User: A loop proline lies amid the patch my nanobody covers on a GIY-YIG domain-containing protein from Gammaproteobacteria. What surrounds it?

The target is: MSQWYVYLIRTGNNTLYTGITTDPKRRIRQHRGEIKGGAKALRGKTPLKYHCIFAVTDKSQALKLEIWIKKRTRKEKEAVNKVAELPLPATLLDKDATRQMNSEHH

The starting nanobody is: QWQLVESGGGLVQAGGSLRLSCTASGFTFPPSLMGWYRQTAGNEREWVAFIALGGGTNYADSVKGRFTISRDNAKNTVYLQMNSLKPEDTAVYYCAAATGGIGARWHWGQGTPVTVSS

Predicted complex (target, then binder):
Amino acid sequence: MSQWYVYLIRTGNNTLYTGITTDPKRRIRQHRGEIKGGAKALRGKTPLKYHCIFAVTDKSQALKLEIWIKKRTRKEKEAVNKVAELPLPATLLDKDATRQMNSEHH
Amino acid sequence: QWQLVESGGGLVQAGGSLRLSCTASGFTFPPSLMGWYRQTAGNEREWVAFIALGGGTNYADSVKGRFTISRDNAKNTVYLQMNSLKPEDTAVYYCAAATGGIGARWHWGQGTPVTVSS
């Protein structure tokens, strides 16, 4: 059973994009155009970096958390990695794990 | 490697109490988040209660005030004290634990059935 994640990506235009994936390392490469499958909304908005990544128990939890994050204001999205209480159980990847997800050669 | 071993399930009358426990082993360091999901036949698992390594707790609305989660970090064990049980609490209860760090991942126990009779 694959591990599900919910992520926010910060774009070069300083916007925050929310999505879900089973493989954050591959997903950001898709969004960067290095491999096929990136979101059209992120085309041309490099550099792309993860702002934060949450591990959740399954796809249903990932979809629910994604929806909840998308309803947050920009200020709330910026601070989502500091929220003491999320609407469902999720584990924030630490800074080192998040940095590794941004880079394959590190 | 990773093991979550649940105990404490069983049959109880409505209004009664049960205490579930779950011991985590095979970790290098304590799980960052531990807690419980439950599942009834034909439905997806729903989260019940979770406790962070730092002691912060969170409960589903349906169990607030009736259930209490606690953990013993020295034993890597989480407890769910279930009071004022209702027939609607009947489910298979699954322990879940999350590891932090690179490749953070959720792990599950095998489940322990709880039946609350009216």
């Amino acid at each position: 059973m694959s591990q599900w994640y919910v992520y926010l990506i910060r774009t070069g235009n300083n916007t925050l994009y929310t999505g879900i994936t089973t493989d954050p390392k591959r997903r950001i490469r898709q969004h960067r155009g290095e491999i096929k499958g990136g979101a059209k909304a992120l085309r041309g908005k490099t550099p792309l970096k993860y702002h934060c990544i949450f591990a959740v128990t399954d796809k249903s939890q990932a979809l629910k958390l994604e929806i909840w994050i998308k309803k947050r204001t920009r200020k709330e999205k910026e601070a989502v990695n500091k929220v003491a209480e999320l609407p469902l159980p999720a584990t924030l990847l630490d800074k080192d794990a998040t940095r590794q997800m941004n880079s394959e050669h590190h | 490697q990773w093991q979550l071993v649940e105990s404490g399930g069983g049959l109880v009358q409505a209004g009664g109490s049960l205490r579930l426990s779950c011991t985590a082993s095979g970790f290098t360091f304590p799980p960052s988040l531990m807690g419980w999901y439950r599942q009834t036949a034909g439905n997806e698992r729903e989260w019940v209660a979770f406790i962070a390594l730092g002691g912060g707790t969170n409960y589903a609305d349906s169990v607030k005030g009736r259930f209490t989660i606690s953990r013993d970090n020295a034993k890597n064990t989480v407890y769910l004290q279930m009071n004022s049980l209702k027939p609607e609490d009947t489910a298979v209860y699954y322990c879940a634990a999350a590891t932090g760090g690179i490749g953070a991942r959720w792990h599950w126990g095998q489940g322990t059935p709880v039946t609350v009779s009216s």

Advisor: Numbering sequentially along each chain, that is target Pro89, surrounded by the binder's Leu33 in CDR1, framework Trp47, Phe50 in CDR2 and Trp106 in CDR3. All structures and binding effects here are computed, not measured.

User: Is the binder mutant Trp106Leu predicted to bind more strongly?

Advisor: No, it is predicted to bind more weakly. Trp106 rests against target Ala55, Val56, Thr57 and Pro89, hydrogen-bonds to the Ala55 backbone, and bonds through its own backbone to target Gln3. The mutant has no reliable pose, perhaps because leucine lacks the broad indole ring and its NH donor.

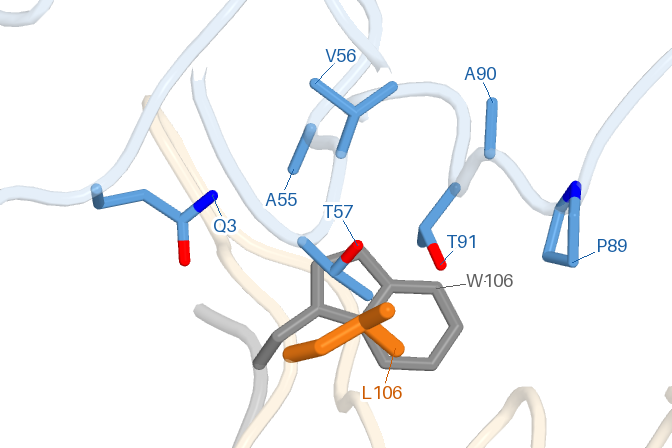
Trp106Leu is overlaid on the earlier pose, with the old side chain gray, the new one orange, and target residues including Ala55 and Pro89 blue. Each close-up shows one of several predicted models, with close polar atoms joined by dashes; the description keeps to bonds found in a majority of the models.

User: Does Asn58His + Trp106Pro hurt binding?

Advisor: Yes, it hurts predicted binding. Binder Asn58, in CDR2, only grazes target Leu86, whereas proline removes both the ring and the backbone NH of Trp106. The mutant cannot be placed confidently, and neither substitution is isolated.

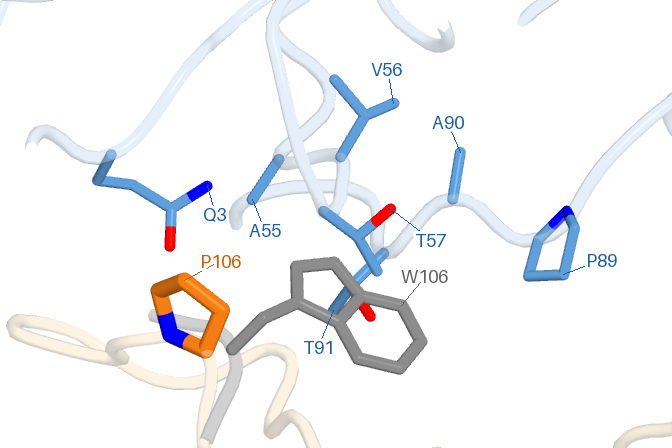
Trp106Pro is overlaid on the earlier pose beside target Gln3, Ala55 and Pro89.

User: Would Asn58Asp hurt the binder's grip?

Advisor: Yes, it would be expected to weaken it. Asparagine's light touch on target Leu86 gives way to an uncertain pose. A negative charge may be unwelcome near target Glu85.

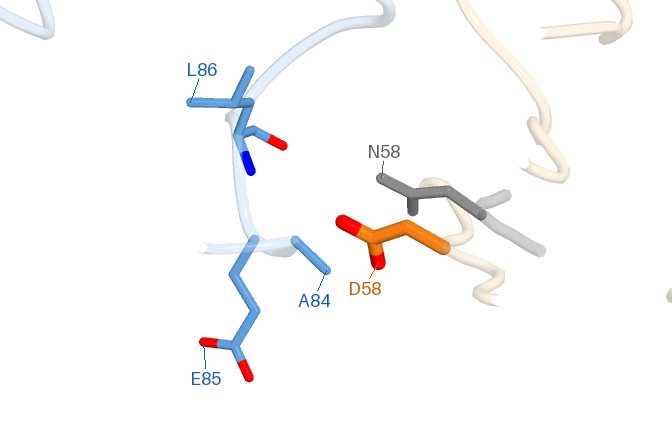
Asn58Asp is shown with target Ala84, Glu85 and Leu86.

User: Is it correct that Arg105Ile + Trp106Ile outperforms the starting design?

Advisor: No, it is predicted to underperform. In CDR3, Arg105 originally brushes target Met1 and Gln3, while Trp106 spans target Ala55 to Thr57 and Pro89. No dependable pose emerges. Losing the indole is a plausible cause, though the substitutions come together.

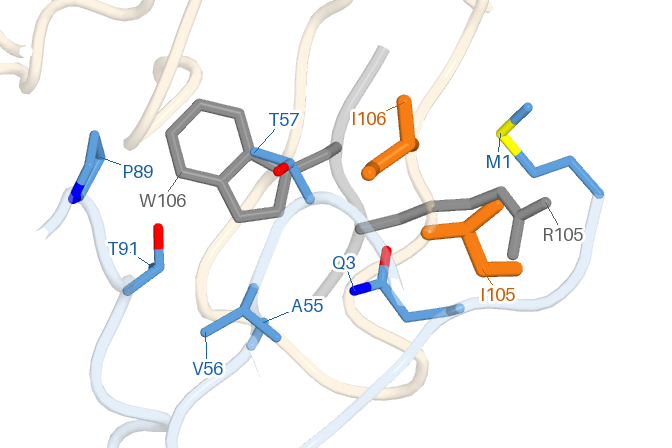
Arg105Ile + Trp106Ile appears with target Met1, Gln3, Ala55 and Pro89.

User: True or false: Asn58Arg changes binding very little.

Advisor: False; predicted binding improves. Where asparagine merely grazes target Leu86, arginine hydrogen-bonds to its backbone. Its reach probably helps, and a positive charge near target Glu85 would fit aspartate's opposite result. This becomes the best design so far.

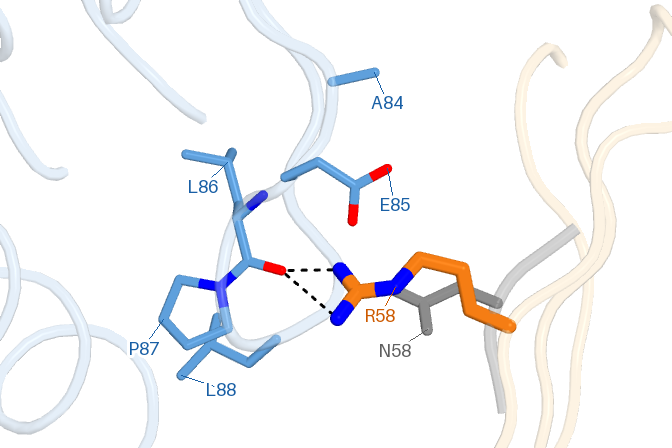
Asn58Arg is shown with target Glu85, Leu86 and Pro87.

User: Briefly, what is the expected effect of adding Gly103Phe?

Advisor: Essentially none is expected. This CDR3 glycine skims target Tyr5 and Ala97, while phenylalanine lies against target Met101. The new contact brings no evident benefit, so glycine stays.

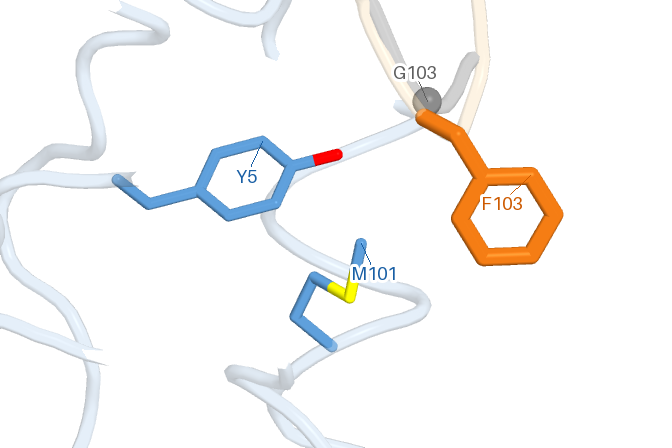
Gly103Phe appears with target Tyr5 and Met101.

User: Is Phe50Glu + Arg105Lys predicted to bind more strongly?

Advisor: No, it is modelled as weaker. Glutamate still meets target Pro89, but lysine trades arginine's hydrogen bond to the target Met1 backbone for packing against Gln3. Binder Trp47 also loses target Leu88. Either the lost contacts or a charge against nonpolar proline could be responsible.

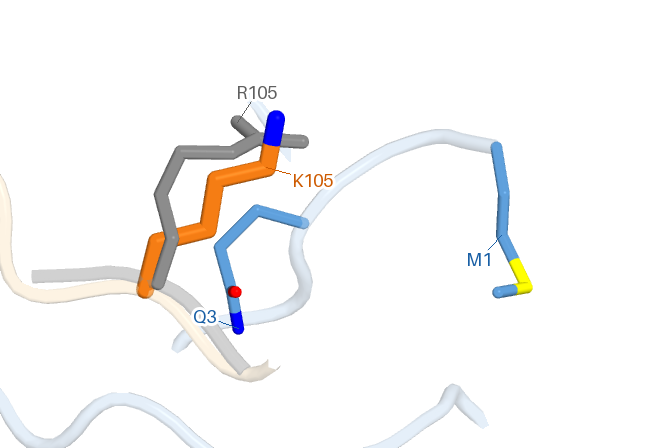
Arg105Lys is shown with target Met1 and Gln3.

User: Does Ile102Leu hurt binding?

Advisor: No, predicted binding is essentially unchanged. Both isomers rest on target Ala97 from CDR3. Binder Leu33 loses target Pro89 and binder Ala104 loses target Leu93, without apparent net cost. The substitution is not kept.

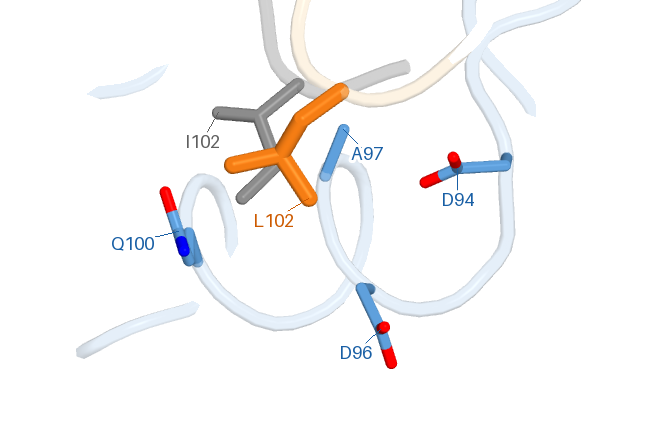
Ile102Leu appears with target Asp96, Ala97 and Gln100.

User: Would Ala104Gln hurt the binder's grip?

Advisor: No, it would be expected to improve it. This CDR3 alanine touches target Leu93 and bonds through its backbone to target Tyr5. Glutamine gives up that bond but keeps Leu93, and both packs against and hydrogen-bonds to target Thr91, which binder Trp106 now touches too. The longer amide seems to suit threonine's hydroxyl. It joins Asn58Arg in the best design so far.

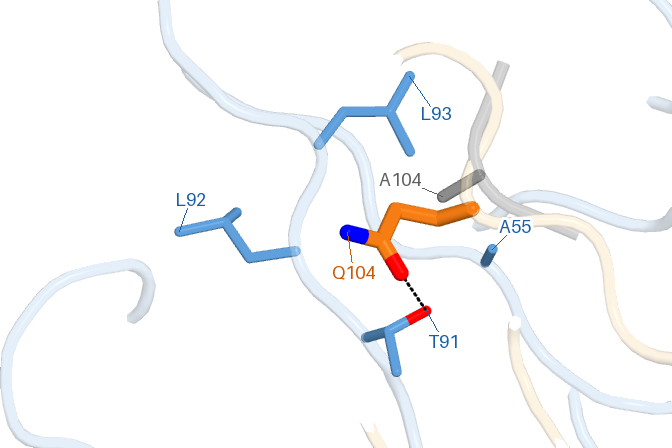
Ala104Gln is shown with target Thr91, Leu92 and Leu93.

User: Is it correct that Ile102Val outperforms the best design so far?

Advisor: No, predicted performance is on par, so isoleucine stays. The smaller valine still reaches target Ala97. Binder Gln104 loses its hydrogen bond to target Thr91, suggesting that this bond alone does not explain glutamine's benefit.

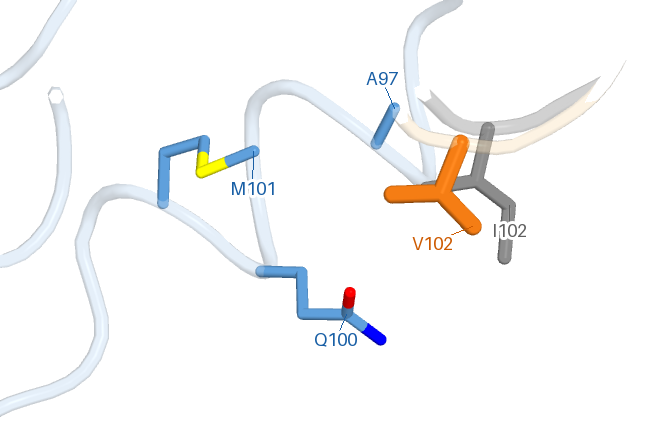
Ile102Val appears with target Ala97, Gln100 and Met101.

User: True or false: Leu33Ile + Phe50Met changes binding very little.

Advisor: False; predicted binding deteriorates sharply. Leu33 touches target Pro89 and Thr91, but isoleucine keeps only Thr91, while methionine retains phenylalanine's contact with Pro89. In the framework, Tyr37 loses its hydrogen bond to target Thr57 and its packing against Gln61, and binder Glu44 loses its salt bridge to target Lys64. Reshaping the surface around the proline may shift the wider interface.

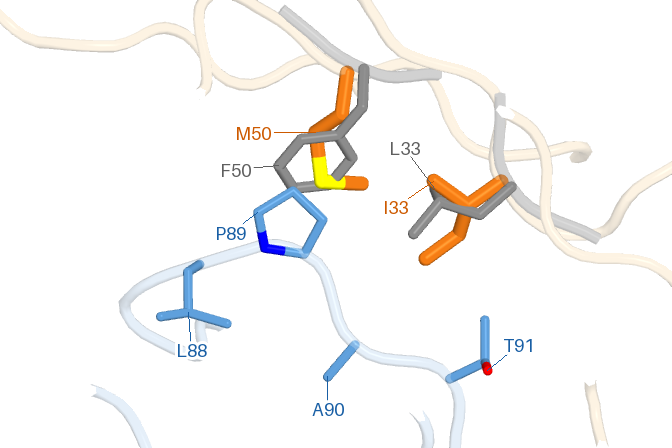
Leu33Ile + Phe50Met is shown with target Leu88, Pro89 and Thr91.

User: In short, what should Ile102Leu + Gly103Leu do?

Advisor: It is expected to enhance binding. Position 102 still rests on target Ala97, and the backbone at 103 bonds to target Tyr5 both before and after, so the contacts do not explain the gain. Ile102Leu alone is neutral in an earlier background, which points to Leu103 or the pairing without settling it. Both enter the best design so far.

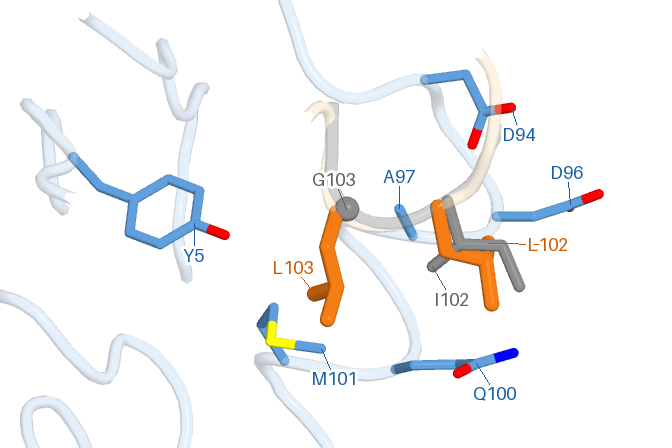
Ile102Leu + Gly103Leu appears with target Tyr5, Ala97 and Met101.

User: Is Leu102Val + Leu103Phe predicted to bind more strongly?

Advisor: No, the prediction is weaker binding. Contacts with target Ala97 and Tyr5 persist, and phenylalanine adds target Met101. The contacts leave the loss unexplained, but again touching Met101 comes with no gain.

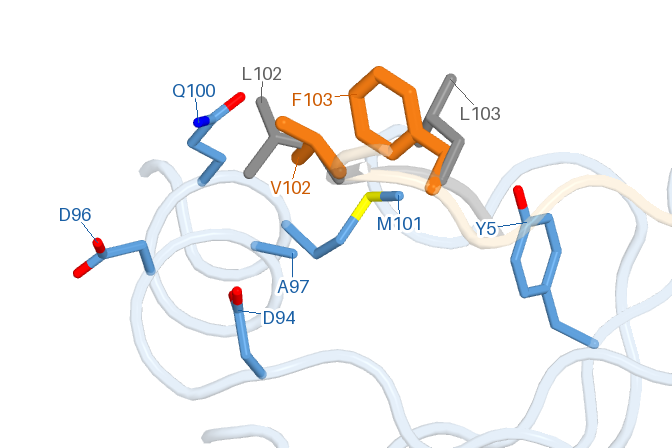
Leu102Val + Leu103Phe is shown with target Tyr5, Ala97 and Met101.

User: Does Phe50Leu + Trp106Tyr hurt binding?

Advisor: Yes, it hurts predicted binding badly. Both original rings lean on target Pro89, and Trp106 also bonds to target Gln3 and Ala55. The mutant has no trustworthy pose. Smaller side chains may leave this surface poorly covered, though their separate effects are unknown.

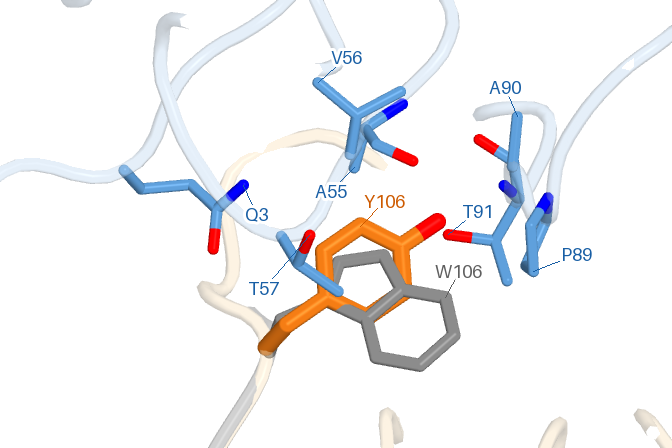
Trp106Tyr is overlaid on the earlier pose near target Ala55, Pro89 and Thr91.

User: Would Phe50Ile hurt the binder's grip?

Advisor: Yes, it would weaken the modelled grip. Isoleucine still touches target Pro89, and binder Leu102 gains target Gln100, but binder Tyr37 loses its hydrogen bond to target Gln61. A flat aromatic face probably suits the proline ring better than a branched chain does.

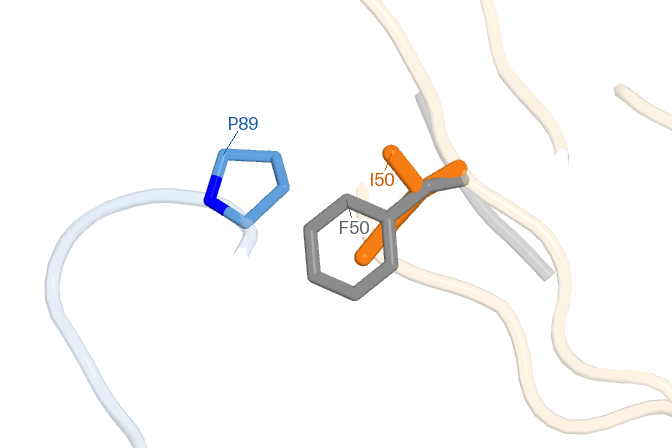
Phe50Ile appears with target Pro89.

User: Is it correct that Trp106Leu, in this background, outperforms the best design so far?

Advisor: No, it is predicted to underperform by a wide margin. Tryptophan's bonds to target Gln3 and Ala55 and its broad packing, now including target Thr91, give way to an unresolved pose. The gains elsewhere apparently cannot replace the indole.

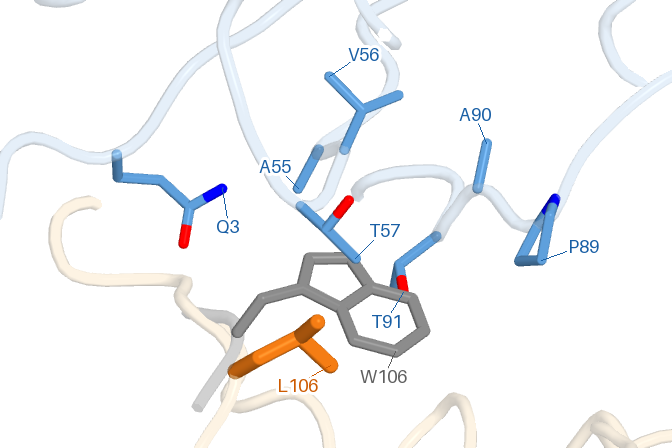
Trp106Leu is shown with target Gln3, Ala55, Pro89 and Thr91.

User: True or false: Leu33Val + Leu103Ile changes binding very little.

Advisor: False; computed binding deteriorates greatly. Valine keeps target Thr91 but loses Pro89. Isoleucine loses the backbone bond to target Tyr5, only skimming it and Met101. Both replacements branch close to the backbone, which may fit poorly, but either could drive the loss.

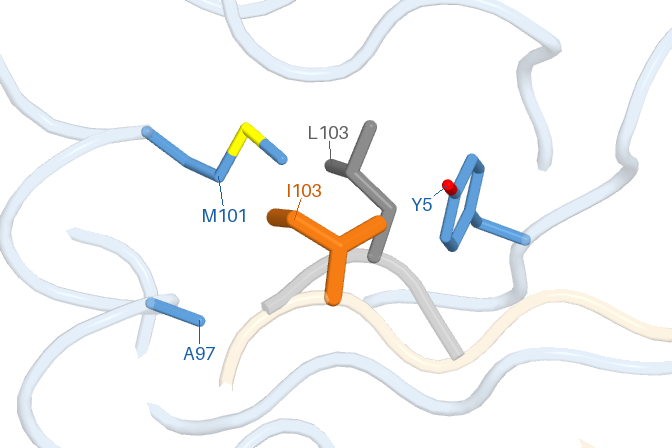
Leu103Ile appears with target Tyr5, Ala97 and Met101.

User: What is the expected effect of Leu103Phe + Trp106Phe?

Advisor: It is expected to diminish binding greatly. Phe103 keeps the bond to target Tyr5 and adds packing against Met101. Phe106 keeps the bond to target Gln3 and the packing along Ala55 to Thr57, but loses Pro89, Thr91 and, lacking a ring NH, the Ala55 hydrogen bond. Binder Tyr37 and Trp47 lose their respective bonds to target Gln61 and Pro87. Position 106 is the likelier cause, though it is not isolated.

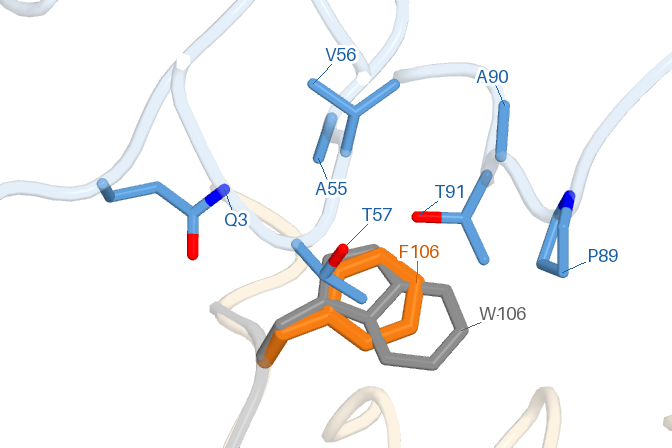
Trp106Phe is shown with target Ala55, Thr57, Pro89 and Thr91.

User: Which design is best overall?

Advisor: Asn58Arg + Ile102Leu + Gly103Leu + Ala104Gln, which is predicted to bind far better than the start and has a confidently modelled interface.

Its sequence is: QWQLVESGGGLVQAGGSLRLSCTASGFTFPPSLMGWYRQTAGNEREWVAFIALGGGTRYADSVKGRFTISRDNAKNTVYLQMNSLKPEDTAVYYCAAATGGLLQRWHWGQGTPVTVSS

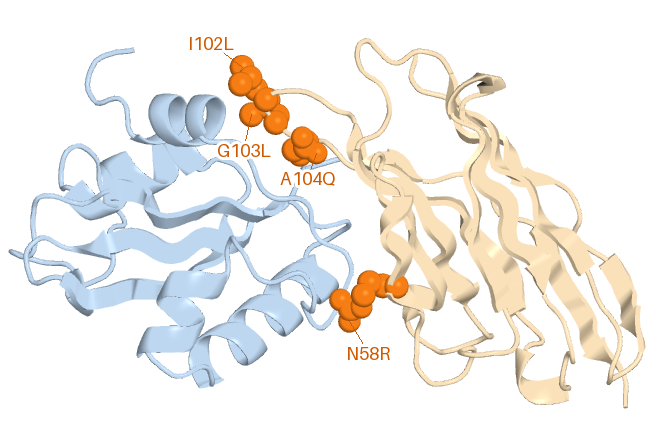
The final complex has the target in pale blue and the binder in pale orange, with side chains that differ from the start as orange spheres.

User: What does this target want from a binder?

Advisor: The predictions favor a nonpolar, largely aromatic cradle for target Pro89, built from binder Leu33, Tyr37, Trp47, Phe50 and Trp106, whose indole also bonds to the target Ala55 backbone. Around it, they favor long hydrogen-bonding side chains: Arg58 for the target Leu86 backbone, and Gln104 for target Thr91. Paired leucines do best at 102 and 103, the first resting on target Ala97 and the second bonding through its backbone to target Tyr5. Binder Glu44 engages target Ser60 and Lys64, though no substitution tests it.

They argue against replacing Trp106, giving up the ring at 50, or placing aspartate at 58. On the weaker evidence of paired substitutions, they also disfavor isoleucine or valine at 33 and isoleucine at 103. Reaching target Met101 with phenylalanine at 103 brings no predicted advantage.